The starting design was a nanobody modelled against a TusA family sulfurtransferase from a Clostridia bacterium. It lay across a face of helices and strands, which it met with all three CDR loops and part of its framework.

Target sequence: MANYYLDLTGFVCPVPLIRTKEKIKELADGDILSIKTEHPRAVRNIMDWAYHEGYSFDVDDEENGVWFITLRKGQEEPDESR

Starting nanobody: EVQLVESGGGLVQPGGSLRLSCAASGSIGRILEEAWYRQAPGKGRELVAGIILGRATYYADSVKGRFTISRDNAKNTLYLQMNSLRPEDTAVYYCAFWLRRRGSPRPQLYWGQGTLVTVSS

The predicted pose of the binder on its target:
């Protein structure tokens, strides 16, 4: 399990999501990606995308207008059908 | 279990105001985001406004300055104050919560049933 970091402050939608999608392709299942952004709308868009991919995620802030999304690559639901 | 119930929709003339409420109940857990969406007939569901971690609000450009999202923590209720309503605001409005529930491996999105807002002369 490796930890990666992506600083996307200064970018506006849709760039933060696009760059997150590009970065996640370089990661292995179980790896962690932490994303920094200044825009709540980017946080929201990344959460929605991560959910549809099946990833686990969480959100925190530093109370200075900077947001962190932490996500873990890999499916968290049964692939089930099972 | 989680239940979201919207109320406050109705028929209003252009320029009028409505206040929507979304009452949340059940094992809520940690709220990552609470938001209002709307869906006009024949269109996709679109984001209207949201609150992240109960602290940062955001709005779609089409409603900024006219709509205000807010939360009453004591009542666990999300509000949308809609002022200066226009015919294009006509839609079914839904509240939605991103919740991380205890024991769940990932956050899940929960939806209310929707409340109809009609803006017409």
């Amino acid at each position: 399990m490796a930890n990666y970091y992506l600083d996307l402050t200064g970018f506006v939608c849709p760039v933060p999501l696009i760059r997150t999608k590009e970065k996640i392709k370089e990661l292995a299942d179980g790896d962690i990606l932490s994303i920094k952004t200044e825009h709540p709308r980017a946080v929201r868009n990344i959460m929605d995308w991560a959910y549809h991919e099946g990833y686990s995620f969480d959100v925190d802030d530093e109370e200075n207008g900077v947001w962190f999304i932490t996500l873990r690559k890999g499916q968290e639901e049964p692939d089930e059908s099972r | 279990e989680v239940q979201l119930v919207e109320s406050g929709g109705g028929l209003v003339q252009p320029g009028g105001s409505l206040r929507l409420s979304c009452a949340a109940s059940g094992s809520i857990g940690r709220i990552l985001e609470e938001a209002w969406y709307r869906q006009a007939p024949g269109k996709g569901r679109e984001l209207v406004a949201g609150i992240i971690l109960g602290r940062a609000t955001y709005y779609a450009d089409s409603v900024k300055g006219r709509f205000t999202i807010s939360r009453d923590n004591a009542k666990n209720t999300l509000y949308l104050q809609m002022n200066s309503l226009r015919p294009e605001d006509t839609a079914v409005y839904y509240c939605a919560f991103w919740l991380r529930r205890r024991g769940s491996p990932r956050p899940q999105l929960y939806w209310g049933q929707g409340t109809l807002v009609t803006v017409s002369s």

Residues are numbered sequentially along each chain, without an antibody numbering scheme. All structures and outcomes here were computed, and none was checked by experiment.

In CDR2, I52, L53, A56 and Y58 covered a patch around the target's P40 and W67. In CDR3, W98 lay against the target's M47, D48, Y51 and F57, while R106 reached toward an acidic loop. The binder's R30 and R55 paired with aspartates on a target strand. Each step mutated the template, the best design so far, and was judged against it.

The first step, A to L at position 56 in CDR2, weakened predicted binding. Alanine had nestled against the target's P40 and W67, and with leucine the nanobody could not be placed reliably. The space probably suited only a small side chain.

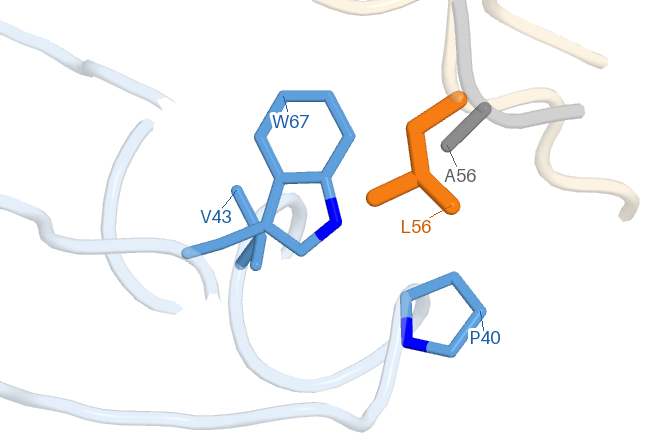
A to L at position 56 near the target's P40, V43 and W67, with the old side chain gray, the new one orange and target residues blue. These views use one predicted model apiece and draw its polar contacts as dashes; the discussion ignores those that don't recur across predictions.

With E to L at position 33 in CDR1, computed binding went down. Glutamate had rested against the target's R44 and M47, whereas the mutant's placement was uncertain. Leucine might suit the methionine, but it could offer the arginine no opposite charge.

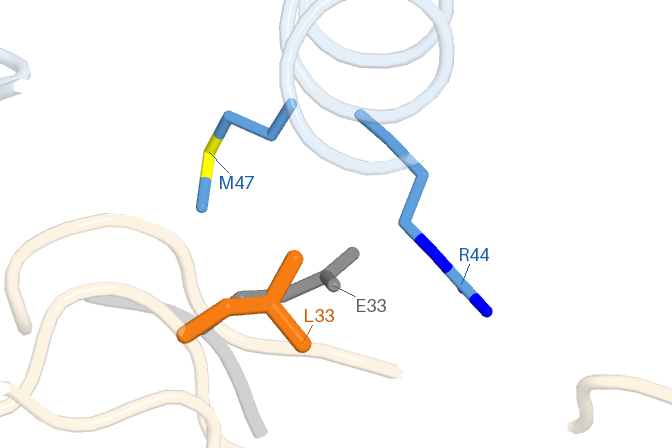
E to L at position 33, beside the target's R44 and M47.

Y to F at position 58 in CDR2 left predicted binding about the same. Tyrosine had touched the target's P40, R41 and R44, and phenylalanine kept only R44. The hydroxyl seemed dispensable, and the template stayed as it was.

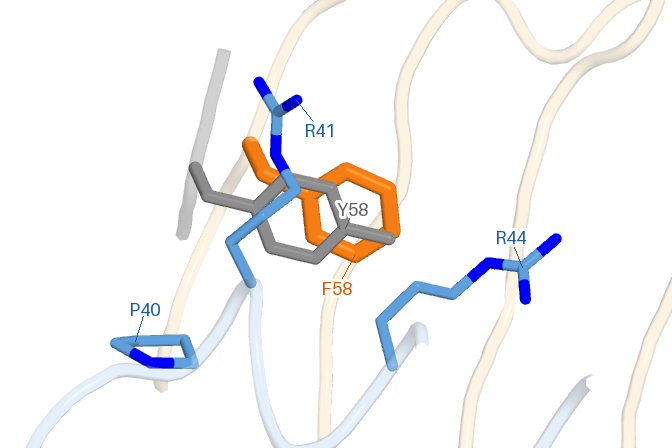
Y to F at position 58, with the target's P40, R41 and R44.

P to E at position 105 in CDR3 also made little difference to computed binding. Proline had touched the target's E76 and hydrogen-bonded through its backbone to S56. Glutamate instead formed a salt bridge with the target's R72, but the binder's E33, Y58 and W98 lost some contact, perhaps cancelling the gain.

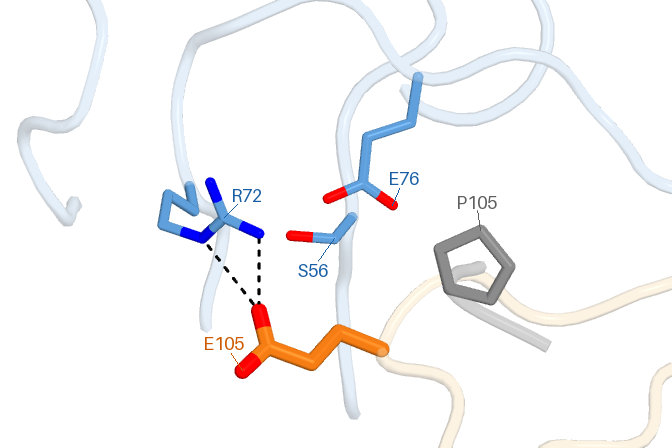
P to E at position 105, among the target's S56, R72 and E76.

After Y to K at position 58, predicted binding was weaker. The ring's contacts with the target's P40, R41 and R44 gave way to an ill-defined complex. A positive charge beside these arginines was probably unwelcome.

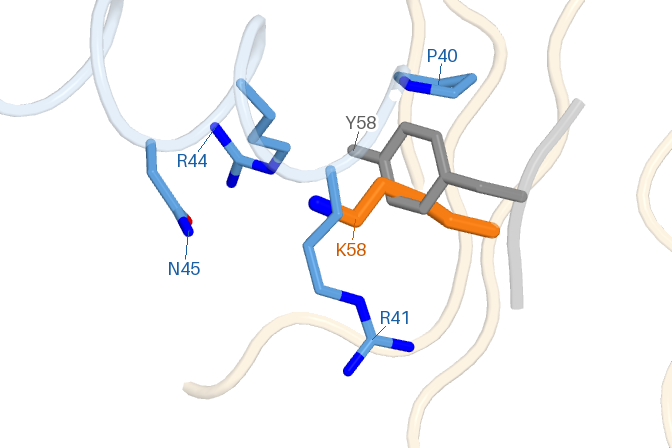
Y to K at position 58, near the target's P40, R41, R44 and N45.

Y to R at position 58 likewise lowered computed binding, and no dependable arrangement emerged. Arginine has a flat end that can stack, but like lysine it replaced an aromatic ring with a charge likely to repel the target's R41 and R44.

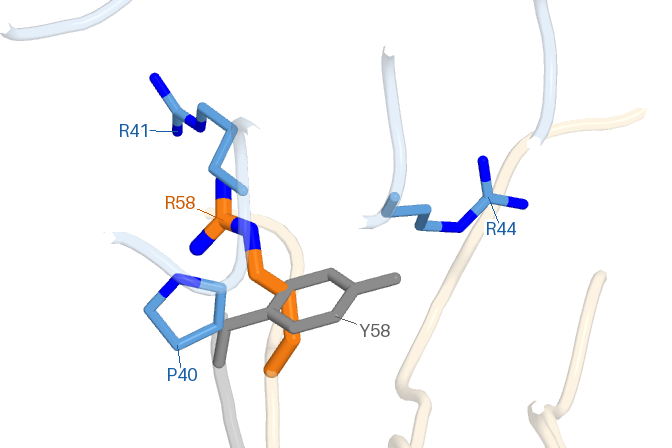
Y to R at position 58, facing the target's P40, R41 and R44.

Predicted binding held steady with Y to R at position 59 in CDR2. Tyrosine had only grazed the target's R41, and the mutant hydrogen-bonded to that residue through its own backbone. Such a bond needs no particular side chain, which may explain the indifference.

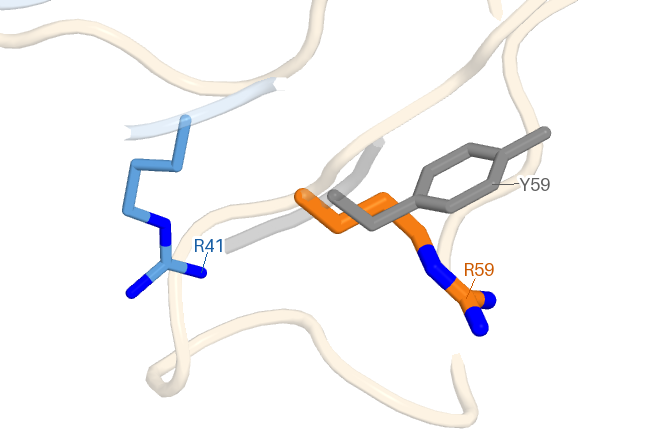
Y to R at position 59, next to the target's R41.

R to S at position 30 in CDR1 had no clear effect on computed binding. Arginine had formed salt bridges with the target's D58 and D60 and a hydrogen bond to the V59 backbone, while serine made no lasting contact. The binder's R100 shifted from the target's F57 backbone to that of V59, possibly compensating. Exposed salt bridges also often contribute little, because water competes for the charges.

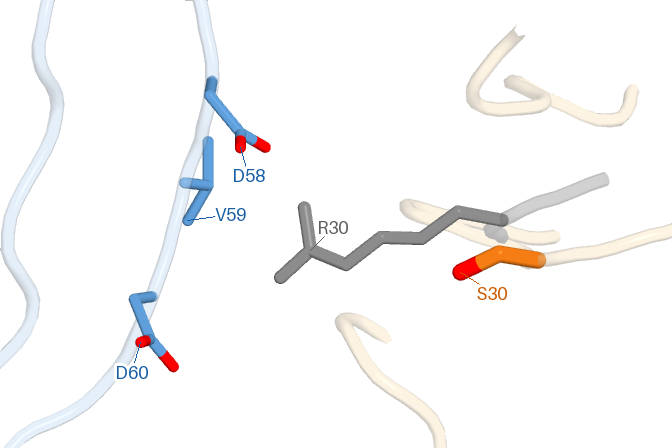
R to S at position 30, with the target's D58, V59 and D60.

L to T at position 109 in CDR3 made predicted binding weaker. Leucine had merely brushed the target's Y51, yet threonine left the complex uncertain. So faint a contact did not explain the result; leucine may have supported the loop's shape.

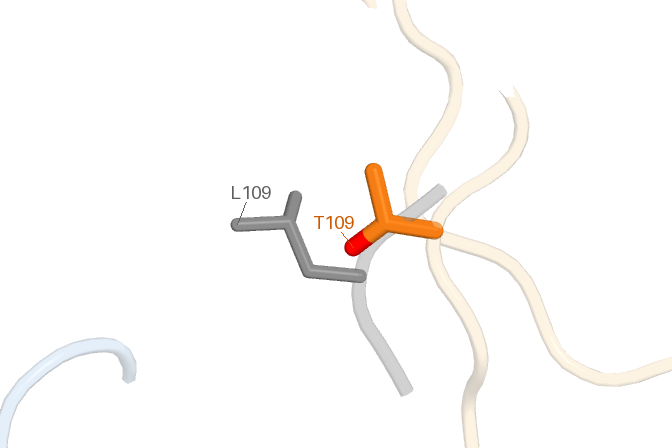
L to T at position 109, with no target residue close enough to be drawn.

Computed binding fell with I to P at position 52 in CDR2. Isoleucine had fitted against the target's P40, V43 and W67, and the mutant found no convincing fit. Proline has less reach and no backbone NH, so it may have both emptied the patch and distorted the loop.

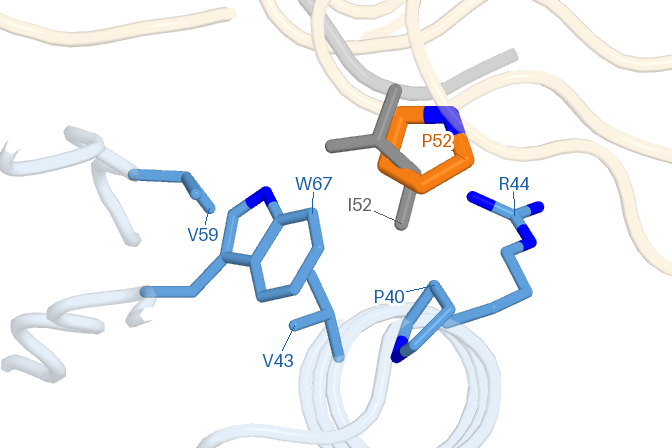
I to P at position 52, among the target's P40, V43, R44, V59 and W67.

R to S at position 55 in CDR2 left predicted binding essentially unchanged. The salt bridge to the target's D61 disappeared and serine put nothing in its place, suggesting that this charge pair contributed little.

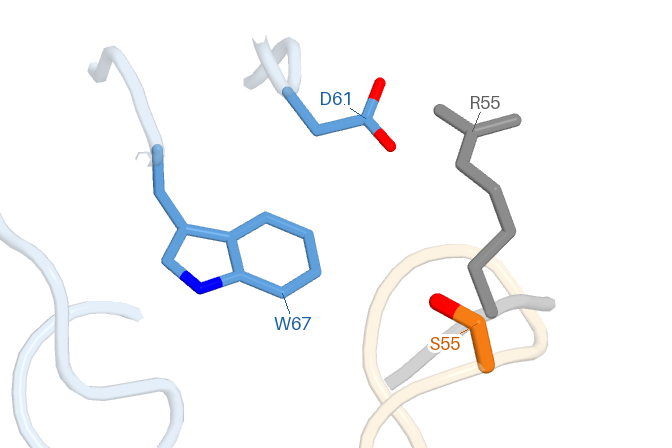
R to S at position 55, near the target's D61 and W67.

With R to K at position 100 in CDR3, computed binding stayed level. Arginine's hydrogen bond to the target's F57 backbone was exchanged for lysine's contact with D58, and the binder's W98 lost touch with the target's D48. Either positive side chain seemed acceptable beside this acidic strand.

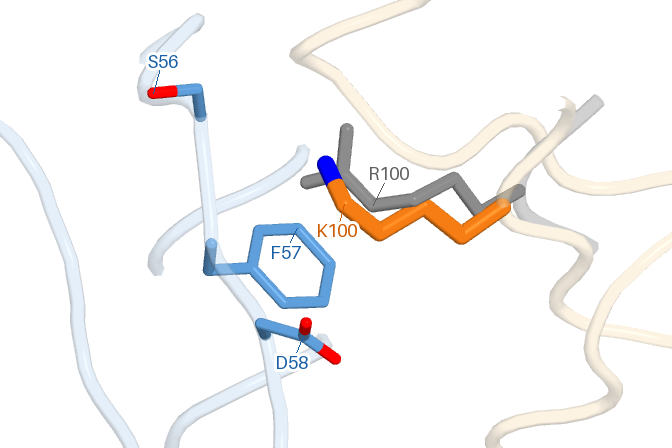
R to K at position 100, alongside the target's S56, F57 and D58.

P to G at position 105 made predicted binding stronger, and the mutant became the template. Glycine gave up proline's hold on the target's S56 and E76 and itself hardly met the target. However, the backbones of the binder's R101 and R102 gained hydrogen bonds to the target's D79, and R106 gained one to the E76 backbone. Glycine's flexibility probably let CDR3 settle against the acidic loop.

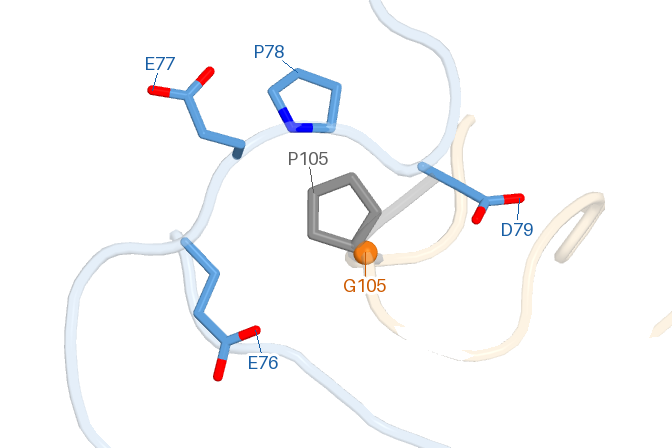
P to G at position 105, by the target's E76, E77, P78 and D79.

G to F at position 105 sent computed binding down. The ring only skimmed the target's S56 and F57, while the bonds from the binder's R101 and R102 to the target's D79 vanished, as did one from R100 to the target's S56. Room to bend apparently mattered more here than added surface.

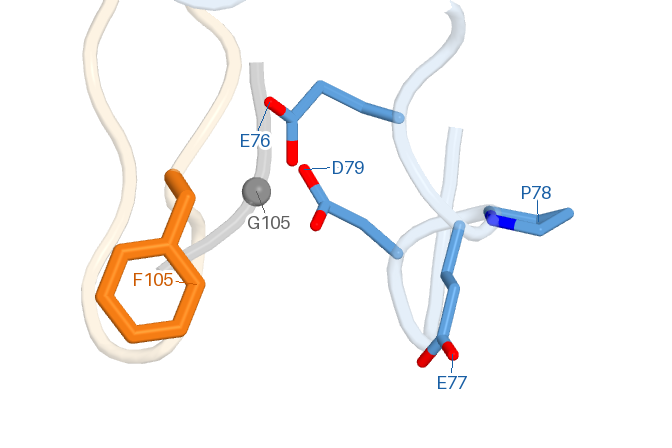
G to F at position 105, by the target's E76, E77, P78 and D79.

Predicted binding was weaker after L to F at position 53 in CDR2. Leucine had lain against the target's V59, D60 and W67, but with phenylalanine the nanobody had no well-defined position. The rigid ring was presumably too large or wrongly shaped.

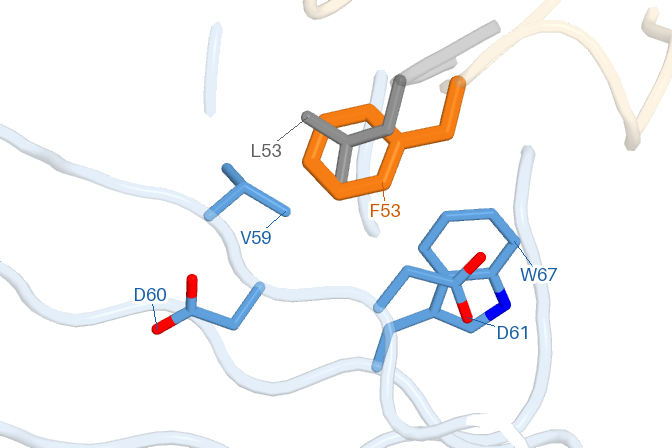
L to F at position 53, with the target's V59, D60, D61 and W67.

W to Y at position 98 in CDR3 made predicted binding far stronger, and the mutation joined G105 in the template. Tryptophan had been touching the target's D48, Y51 and F57. Tyrosine kept the aromatic contacts, reached M47 and hydrogen-bonded to D48. The binder's E33 also formed a salt bridge with the target's R44, and L109 closed against its Y51. The smaller ring probably let the surfaces meet more snugly while giving the aspartate a polar partner.

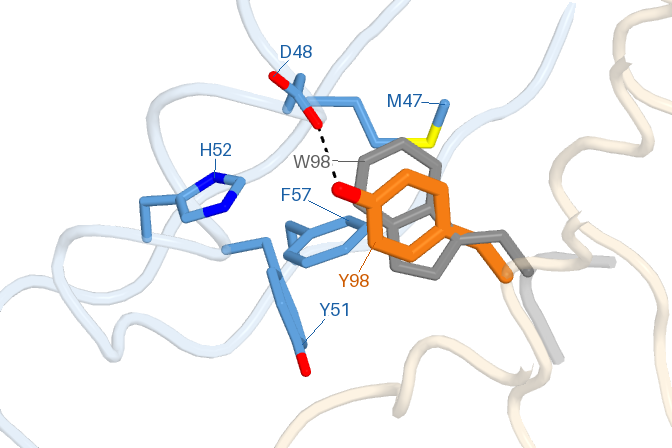
W to Y at position 98, among the target's M47, D48, Y51, H52 and F57.

Computed binding went up with I to L at position 52, which was also carried forward. Leucine retained the target's P40, V43 and W67 and traded R44 for V59, while the binder's Y58 regained a contact with P40 that had lapsed when G105 was introduced. Moving the branch outward along the side chain seemed to suit this hydrophobic patch.

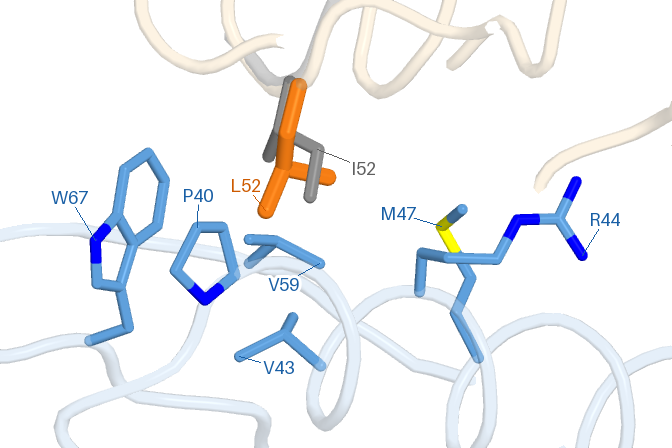
I to L at position 52, with the target's P40, V43, R44, M47, V59 and W67.

Y to Q at position 58 weakened predicted binding. Glutamine kept the target's R41 but lost P40 and R44. Since it is uncharged, repulsion could not explain every loss at this position; the aromatic ring, which only phenylalanine had preserved, appeared to matter in itself.

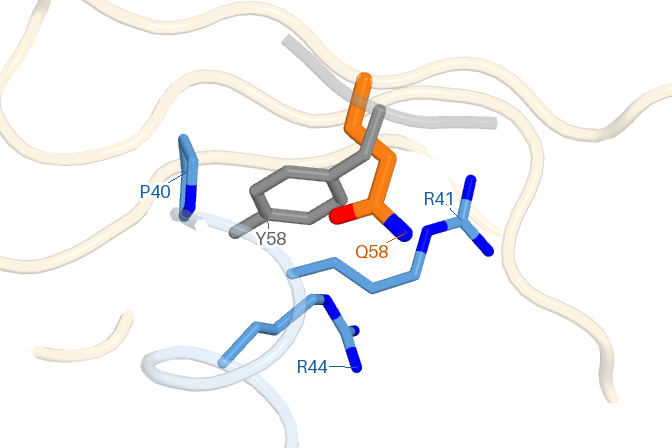
Y to Q at position 58, facing the target's P40, R41 and R44.

The best design combined P to G at position 105, W to Y at position 98 and I to L at position 52. Its modelled interface was well defined, and its predicted binding was far stronger than at the start.

Final nanobody: EVQLVESGGGLVQPGGSLRLSCAASGSIGRILEEAWYRQAPGKGRELVAGILLGRATYYADSVKGRFTISRDNAKNTLYLQMNSLRPEDTAVYYCAFYLRRRGSGRPQLYWGQGTLVTVSS

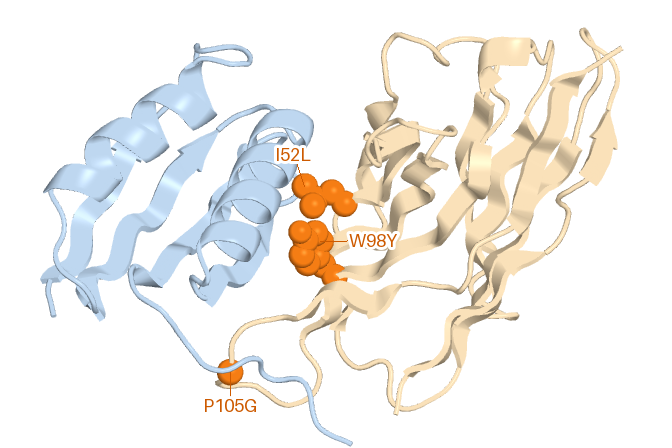
The whole final complex, with the target pale blue, the binder pale orange and side chains that differ from the start as orange spheres.

The predictions favored close fit over bulk. Around the target's P40, V43, V59 and W67, they favored leucines at binder positions 52 and 53 and a small residue at 56. Beside the target's R41 and R44, they favored an aromatic ring at 58 and glutamate at 33. Tyrosine at 98 served both the target's D48 and the nonpolar surface of M47, Y51 and F57, with leucine retained at 109 and glycine at 105 apparently freeing CDR3. The salt bridges from binder positions 30 and 55 could each be spared. The changes to avoid, by these predictions, were larger side chains at 53 and 56, a bulky ring at 105, proline at 52, leucine at 33, threonine at 109, and a positive or flexible polar side chain at 58.